Interviewer: The target is the mobilization protein from Bifidobacterium.

Target sequence: MGWVSGRHRGVRKTITFSDEEWAQLQETYALVKADAPYMDFGRFARSLLLDGHVTTIKVATDPAKINREIRRIGQNINQIAHQANVSKSVTREQLRAVEDEMRTLNDMFYRLVEQYADAVLEGQ

Starting binder sequence: MKKELKKLLKEVKEANKKVKELFKRIDEGNDEEAIKELIKLIKEGLKKFSKLLDKIDEEMKKEKKKNS

Structure prediction before any mutation:
Amino acid sequence: MGWVSGRHRGVRKTITFSDEEWAQLQETYALVKADAPYMDFGRFARSLLLDGHVTTIKVATDPAKINREIRRIGQNINQIAHQANVSKSVTREQLRAVEDEMRTLNDMFYRLVEQYADAVLEGQ
Amino acid sequence: MKKELKKLLKEVKEANKKVKELFKRIDEGNDEEAIKELIKLIKEGLKKFSKLLDKIDEEMKKEKKKNS
């Protein structure tokens, strides 16, 4: 998921939910909003649909949480560097794991940027 | 801050393109030079992300205080 402009949203689609499904979704949104008070429901819903994270409560993107992911990726990179020095090779699984974490980081970062840009523009 | 943010997004896009190319080279066969360059690029990018995220966090806190 690369950079996607969220300011031009002319496509409208309808999704129906049972009362129980709606209550579960609202509970999930409440947990996310507790950690990311800038997250409105539209952004929450779009991030789930666009990122493909359909089964987990994801902590909404904020700078502190992204920094923790940055440190985790740094630790993985250090492990890969050590293995490359010792064995002169790196496994495909290690490279894929780093690539997957970087993709997650980029998605989180772009969502935070979109939220920040919207808040600054509207707040002016 | 908008200008800094747009500049960083450009850099992230270019870095991601380079990283994809390096993953491709490594996938075709272990390439010690490509592995070293990949590690360097990721570490440099993570430092830039961390610095800019700190600036964004500070700016968002200032906006909350101003726009109560």

Designer: All structures and binding effects here are computed, not measured, and may be mistaken.

Interviewer: The first step is V12W/L53E in the binder. What happens?

Designer: The pair is predicted to be neutral. V12 only grazes target N106 and Y110, whereas the larger tryptophan lies against target L105, F109 and Y110 and hydrogen-bonds to N106. On the binder's second helix, glutamate at 53 gives up leucine's contacts with target P63, N67 and F109, keeping I66 and adding L112. A gain at one site may offset a loss at the other. The starting design remains the baseline.

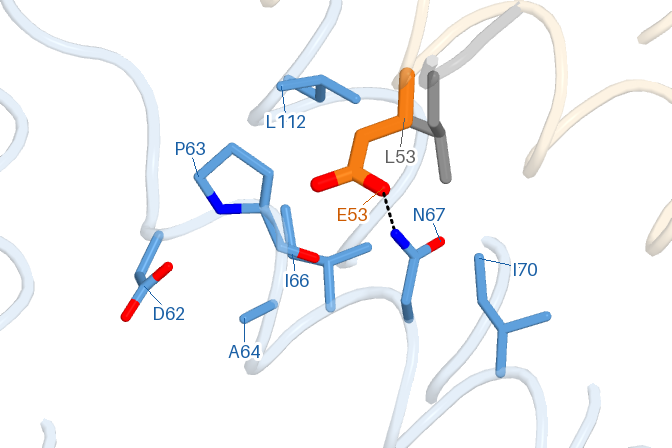
Binder swap L53E near target P63, I66, N67 and L112, with the old side chain gray, the new one orange and target residues blue. Dashes in these pictures mark polar contacts in a single prediction; the discussion ignores those that don't recur across predictions.

Interviewer: What about E28H/L46F?

Designer: Predicted affinity falls, so neither swap stays. Binder E28 lies at the fringe of target R92, while L46 on the second helix sits against target I70 and I73. The variant cannot be placed reliably, so its contacts are unknown. A rigid aromatic ring may fit those isoleucines poorly, but I cannot separate that from losing the charge at 28.

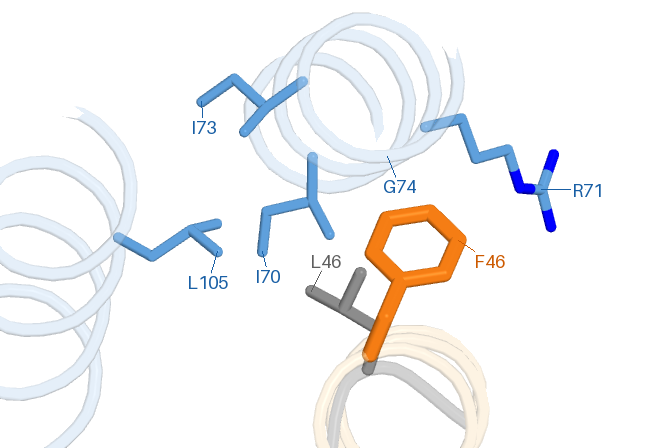
Binder swap L46F beside target I70, I73, G74 and L105.

Interviewer: How does I39M/I42L compare with the baseline?

Designer: It is predicted to be harmless, and the baseline is unchanged. Leucine at binder position 42 meets target I77 and M102, just as isoleucine does. Methionine at 39 keeps target A81 but loses I77, and binder I35 picks up target S89. This stretch of the second helix seems to tolerate some reshaping when the side chains stay hydrophobic.

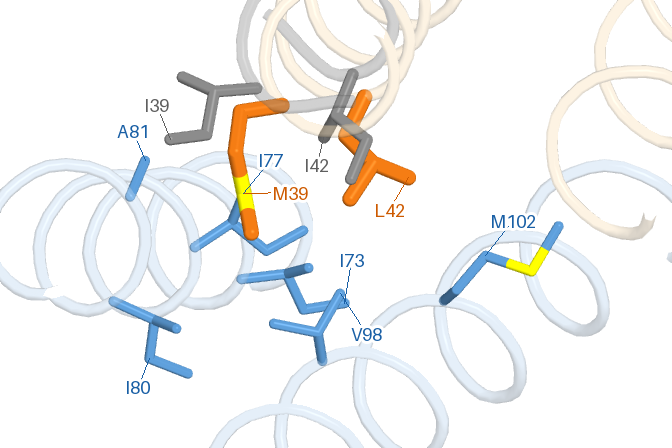
Binder swaps I39M/I42L with target I77, I80, A81 and M102.

Interviewer: And N16Q/L53E?

Designer: That is expected to reduce affinity, and it is dropped. In the baseline, binder N16 hydrogen-bonds to target N106, and L53 covers target P63, I66, N67 and F109. No dependable structure emerges for the variant. Glutamine's extra length could spoil the hydrogen bond, while glutamate brings charge to a largely nonpolar patch, this time without W12 as possible compensation.

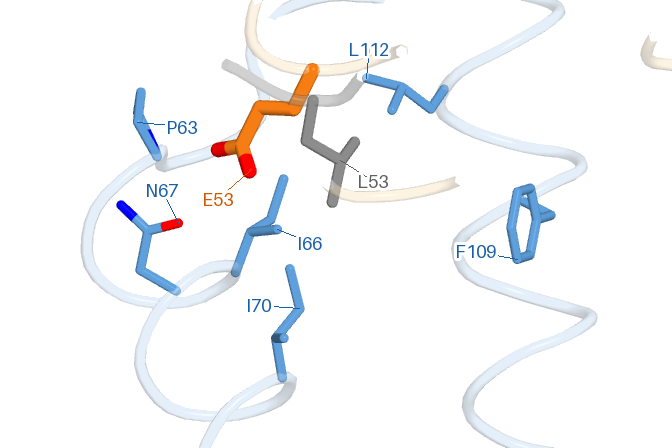
Binder swap L53E among target P63, I66, N67 and F109.

Interviewer: What does M1L/K36F do?

Designer: Predicted affinity rises, making this the new baseline. Binder K36, on the second helix, has no lasting contact, but phenylalanine there rests against target A84 and N85. At the binder's N-terminus, residue 1 moves from target Y116 to V120. Binder F49 also gains target I66, M108 and L112, while binder E59 loses Y116. Burying more nonpolar surface is a plausible reason, though the credit belongs to the pair.

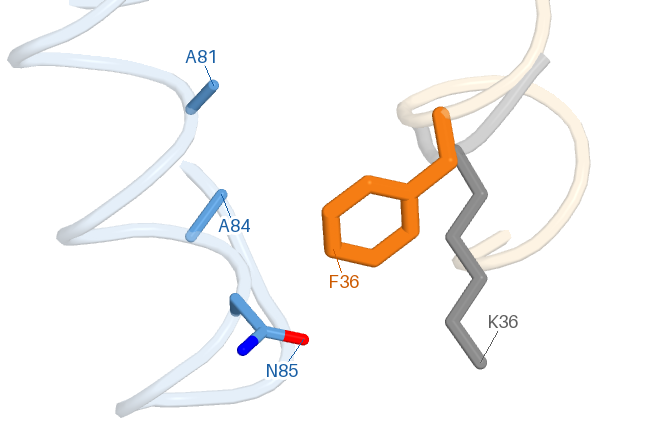
Binder swap K36F next to target A81, A84 and N85.

Interviewer: From that baseline, how does L8Y/I35V fare?

Designer: It is predicted to be deleterious and is set aside. Binder L8 on the first helix contacts target F109, and I35 on the second contacts target S89 and V90. Tyrosine adds bulk and a hydroxyl, while valine shortens the reach toward that target loop. Either could matter, but the modelled arrangement is too uncertain to tell.

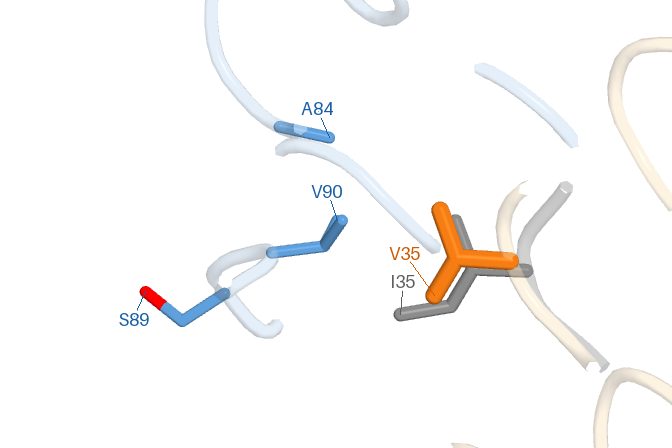
Binder swap I35V near target A84, S89 and V90.

Interviewer: The next step is L41T/K48Q. What is the result?

Designer: Predicted affinity is about the same, so the baseline holds. Both positions are on the binder's second helix, and neither engages the target consistently before or after the swaps. That probably explains why changing their hydrophobicity and charge matters so little.

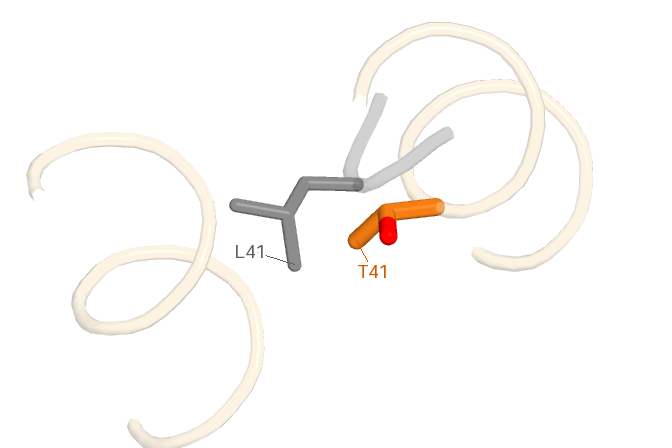
Binder swap L41T, with no target residue near enough to be drawn.

Interviewer: What happens with N30H/E32G?

Designer: The pair is predicted to be harmful, and it is not kept. N30, in the binder's connecting loop, touches target S89, and binder E32 forms a salt bridge with target K88. Neither replacement holds on to the target. Binder L5 gains target Y116 and binder I39 gains I77, while binder L9 loses Y110. Losing the charge pairing may contribute, and flexible glycine could also loosen the start of the second helix.

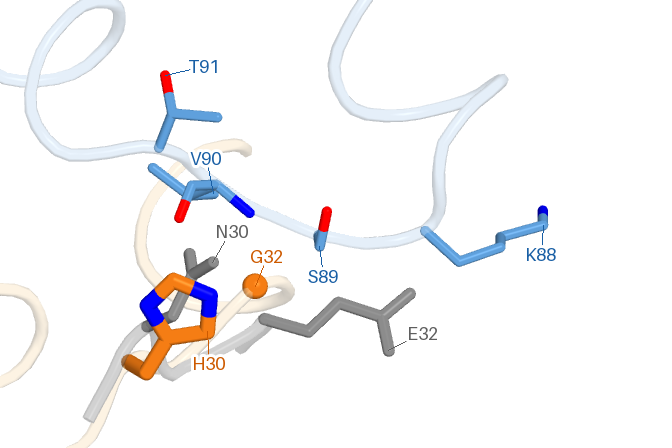
Binder swaps N30H/E32G alongside target K88, S89, V90 and T91.

Interviewer: And K2A/L41T?

Designer: This is expected to enhance affinity, and both swaps enter the baseline. Near the binder's N-terminus, K2 leans on target L121, whereas alanine meets V120. Binder position 41 again stays clear of the target. A small uncharged residue may suit that nonpolar end of the target better than lysine. The earlier neutral step containing L41T hints that K2A matters more, but neither swap appears alone.

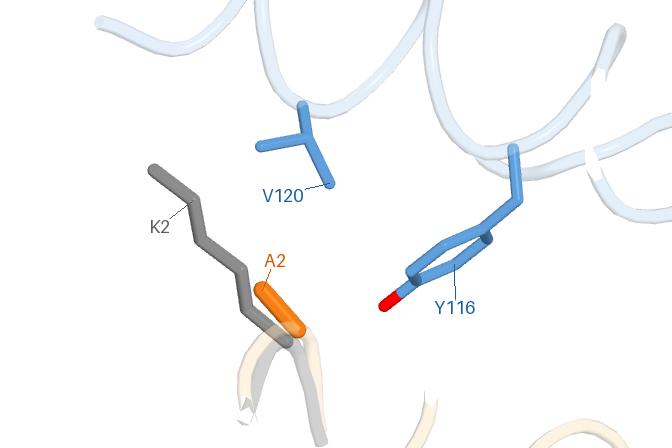
Binder swap K2A near target Y116 and V120, with the old binder laid onto the new pose.

Interviewer: What comes of L5M/D54N?

Designer: It is predicted to be neutral, leaving the baseline as it is. Binder L5 only brushes target V113 and Y116, while methionine settles against Y116. Asparagine at binder position 54 turns a marginal contact with target N67 into a hydrogen bond. Both look attractive, so the contacts alone do not explain the lack of improvement.

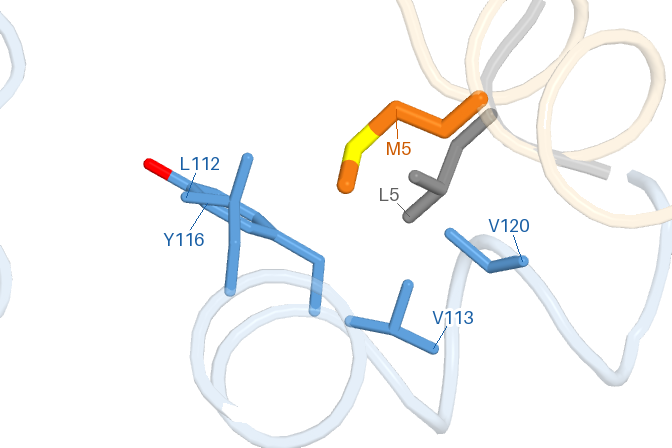
Binder swap L5M with target L112, V113, Y116 and V120.

Interviewer: How about N30G/I42T?

Designer: Predicted affinity falls sharply, and the pair is discarded. In this baseline, binder N30 only skims target S89 and V90, but I42 is seated against target I77 and M102. The variant has no trustworthy placement. My inference is that a smaller, polar threonine suits that hydrophobic patch badly, and glycine may add unwanted freedom to the binder's loop.

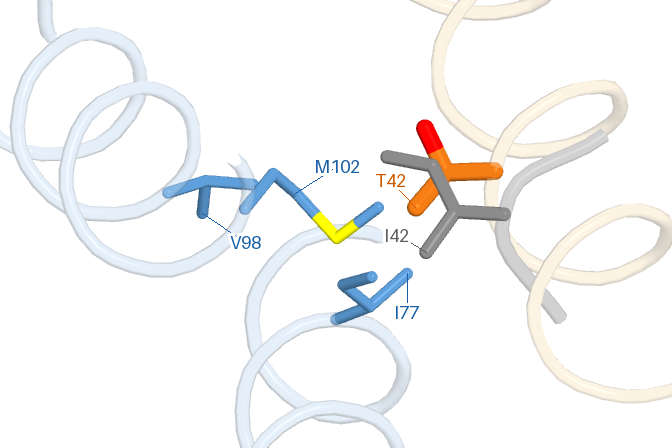
Binder swap I42T beside target I77, V98 and M102.

Interviewer: What is the prediction for L5K/M60I?

Designer: It is expected to reduce affinity greatly, so the baseline stands. Binder L5 lies at the edge of target V113 and Y116, and M60, late in the second helix, contacts target P63. Where the replacements sit is unresolved. Lysine would bring charge near a nonpolar surface, and isoleucine, branched close to the backbone, is less adaptable than methionine. The cost could come from either or both.

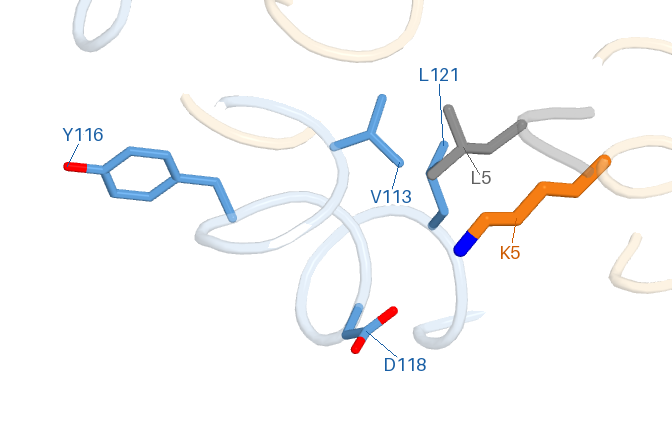
Binder swap L5K near target V113, Y116, D118 and L121.

Interviewer: Then I26F/I35V?

Designer: That step is predicted to be harmful and is not carried forward. Phenylalanine at 26, late in the binder's first helix, keeps target L95 and adds R92. Valine at 35 keeps target V90 but loses S89, which binder E32 picks up. Farther away, binder N16 loses its hydrogen bond to target N106, and binder I42 and I56 lose target I77 and L112, respectively. The swaps may shift the whole binder at the expense of central contacts.

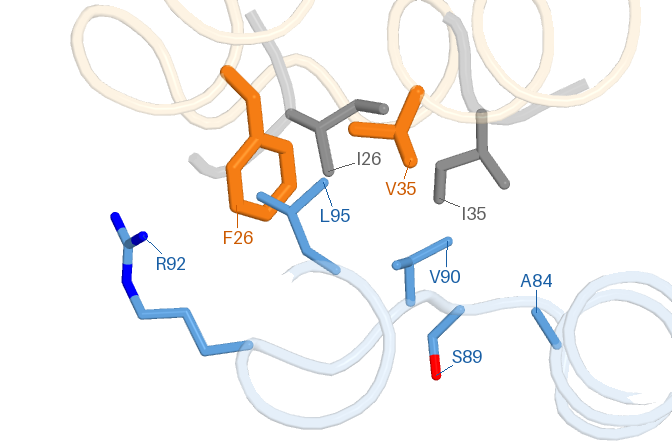
Binder swaps I26F/I35V with target S89, V90, R92 and L95.

Interviewer: What does F49Q/E59Q give?

Designer: It is predicted to be beneficial and becomes the baseline. Binder F49, midway along the second helix, touches target I66, I70, L105, M108, F109 and L112. Glutamine retains only F109 from that set but hydrogen-bonds to target N106. Binder Q59 lies against target Y116, where E59 has no stable contact.

The surroundings adjust too. Binder K13 gains target Y110 and binder I39 gains I80, while binder L8 and L9 lose F109, binder I26 loses L95, and binder D27 approaches the like-charged target E99. With so much hydrophobic contact lost, the result is hard to read from contacts alone. Pairing with the polar N106 and covering Y116 may outweigh the losses, but neither swap is isolated.

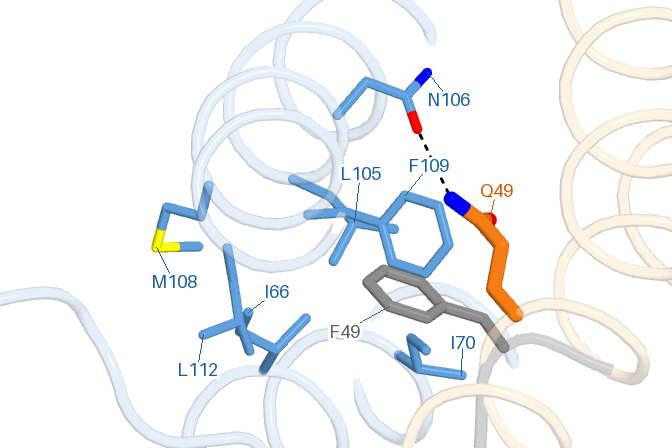
Binder swap F49Q among target I70, L105, N106, F109 and L112.

Interviewer: And L5M/V12I?

Designer: Predicted affinity rises, and both first-helix swaps join the baseline. Binder L5 now contacts target L121, whereas methionine only grazes Y116. Binder V12 touches target F109 and Y110, and isoleucine keeps just F109. Binder L1 gains target Y116, and binder L52 moves from V113 to F109, while binder A2 and S50 lose target L121 and I70, respectively. A snugger fit around F109 is one possible reason. L5M also occurs in an earlier neutral pair, but on a different baseline, so V12I cannot take sole credit.

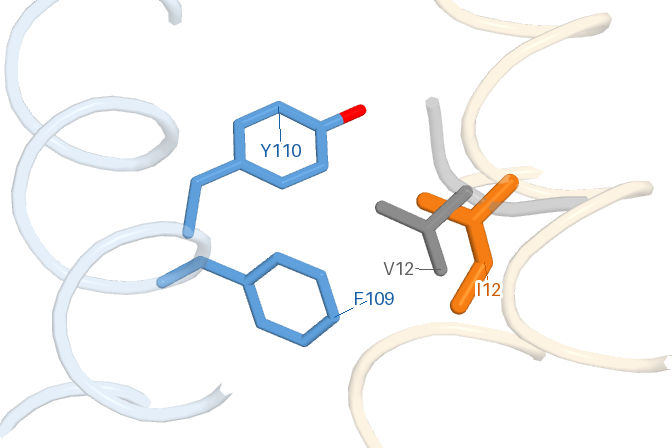
Binder swap V12I next to target F109 and Y110.

Interviewer: How does K13L/I35A turn out?

Designer: It is predicted to be deleterious, so both swaps are left behind. Leucine at binder position 13 contacts target Y110 as lysine does. Position 35 trades a faint contact with target V90 for a faint one with L95. Binder M5 replaces L1 on target Y116, and binder I26 and S50 regain target L95 and I70. These contacts offer no clear explanation, though alanine might weaken packing within the binder.

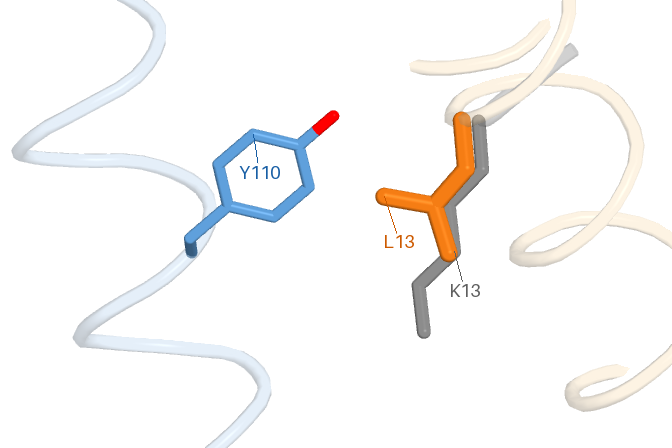
Binder swap K13L beside target Y110.

Interviewer: What about L8F/I42T?

Designer: This is expected to reduce affinity, and the baseline stays. Binder position 8 has no persistent target contact with either side chain. Threonine at 42 keeps target M102 but loses I77. Binder L46 gains M102, and M5 again takes over target Y116 from L1. Together with the earlier steps containing I42L and I42T, this suggests that position 42 needs a sizeable hydrophobic side chain, although F8 could contribute.

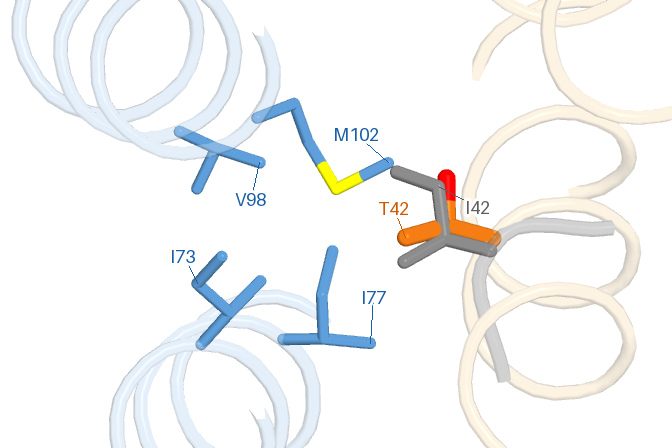
Binder swap I42T with target I73, I77, V98 and M102.

Interviewer: And V19E/I35A?

Designer: Predicted affinity falls, and the pair is not adopted. Binder position 19, on the first helix, only skims target M102 either way, while alanine at 35 sits more firmly against target V90. Binder I26 gains target L95 and a backbone hydrogen bond to R92, and M5 replaces L1 on target Y116. However, binder N16 loses its hydrogen bond to target N106, and binder I39 loses I77. A carboxylate near the hydrophobic center may unsettle those contacts, but I35A also appears in another unfavorable pair.

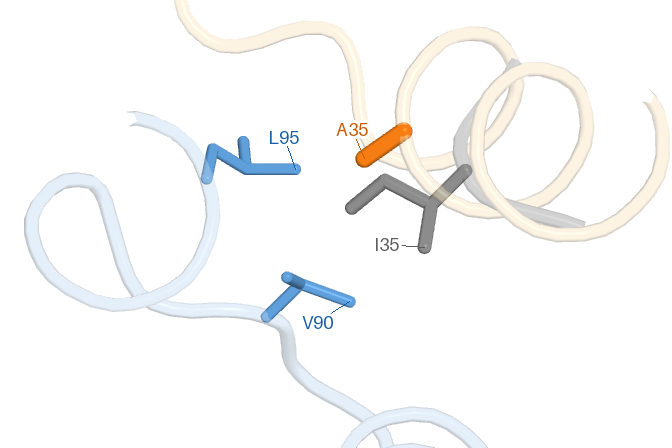
Binder swap I35A near target V90 and L95.

Interviewer: Which design is best overall?

Designer: The one carrying M1L/K2A/L5M/V12I/K36F/L41T/F49Q/E59Q. Together these swaps are expected to enhance affinity greatly over the start, and the interface is modelled with confidence.

Final binder sequence: LAKEMKKLLKEIKEANKKVKELFKRIDEGNDEEAIFELIKTIKEGLKKQSKLLDKIDEQMKKEKKKNS

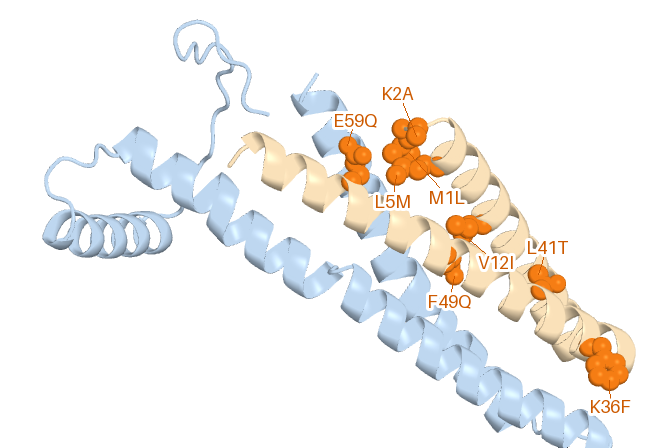
The whole final complex, with the target pale blue, the binder pale orange and side chains that differ from the start as orange spheres.

Interviewer: So what does this target want from a binder?

Designer: The predictions favor a hydrophobic face spread across both binder helices. On the second, aliphatic I39, I42 and L46 cover target I70, I73, I77, I80, A81 and M102, while L53 meets target P63, I66 and F109. On the first, F23 covers target L95, V98 and E99, and L9 meets Y110 and V113. The target's aromatic rings take aliphatic or long side chains as partners: binder I12 and L52 on F109, binder K13 on Y110, and binder L1, I56, Q59 and M60 on Y116.

They also favor matching the target's polar groups. The amides of binder N16 and Q49 hydrogen-bond to target N106, with N16 reaching Y110 as well. Binder S50 pairs with target N67, binder K43 with N78, and the acidic binder D27 with R92.

The predictions disfavor pairs that put threonine at binder position 42, shrink I35, introduce charge at 5 or 19, or place glycine around the connecting loop, though each warning rests on combined swaps. Extra bulk is no general remedy, since pairs with new aromatics at 8, 26 or 46 lower predicted affinity. The favored designs keep the central hydrophobic fit and give target N106 a hydrogen-bonding partner.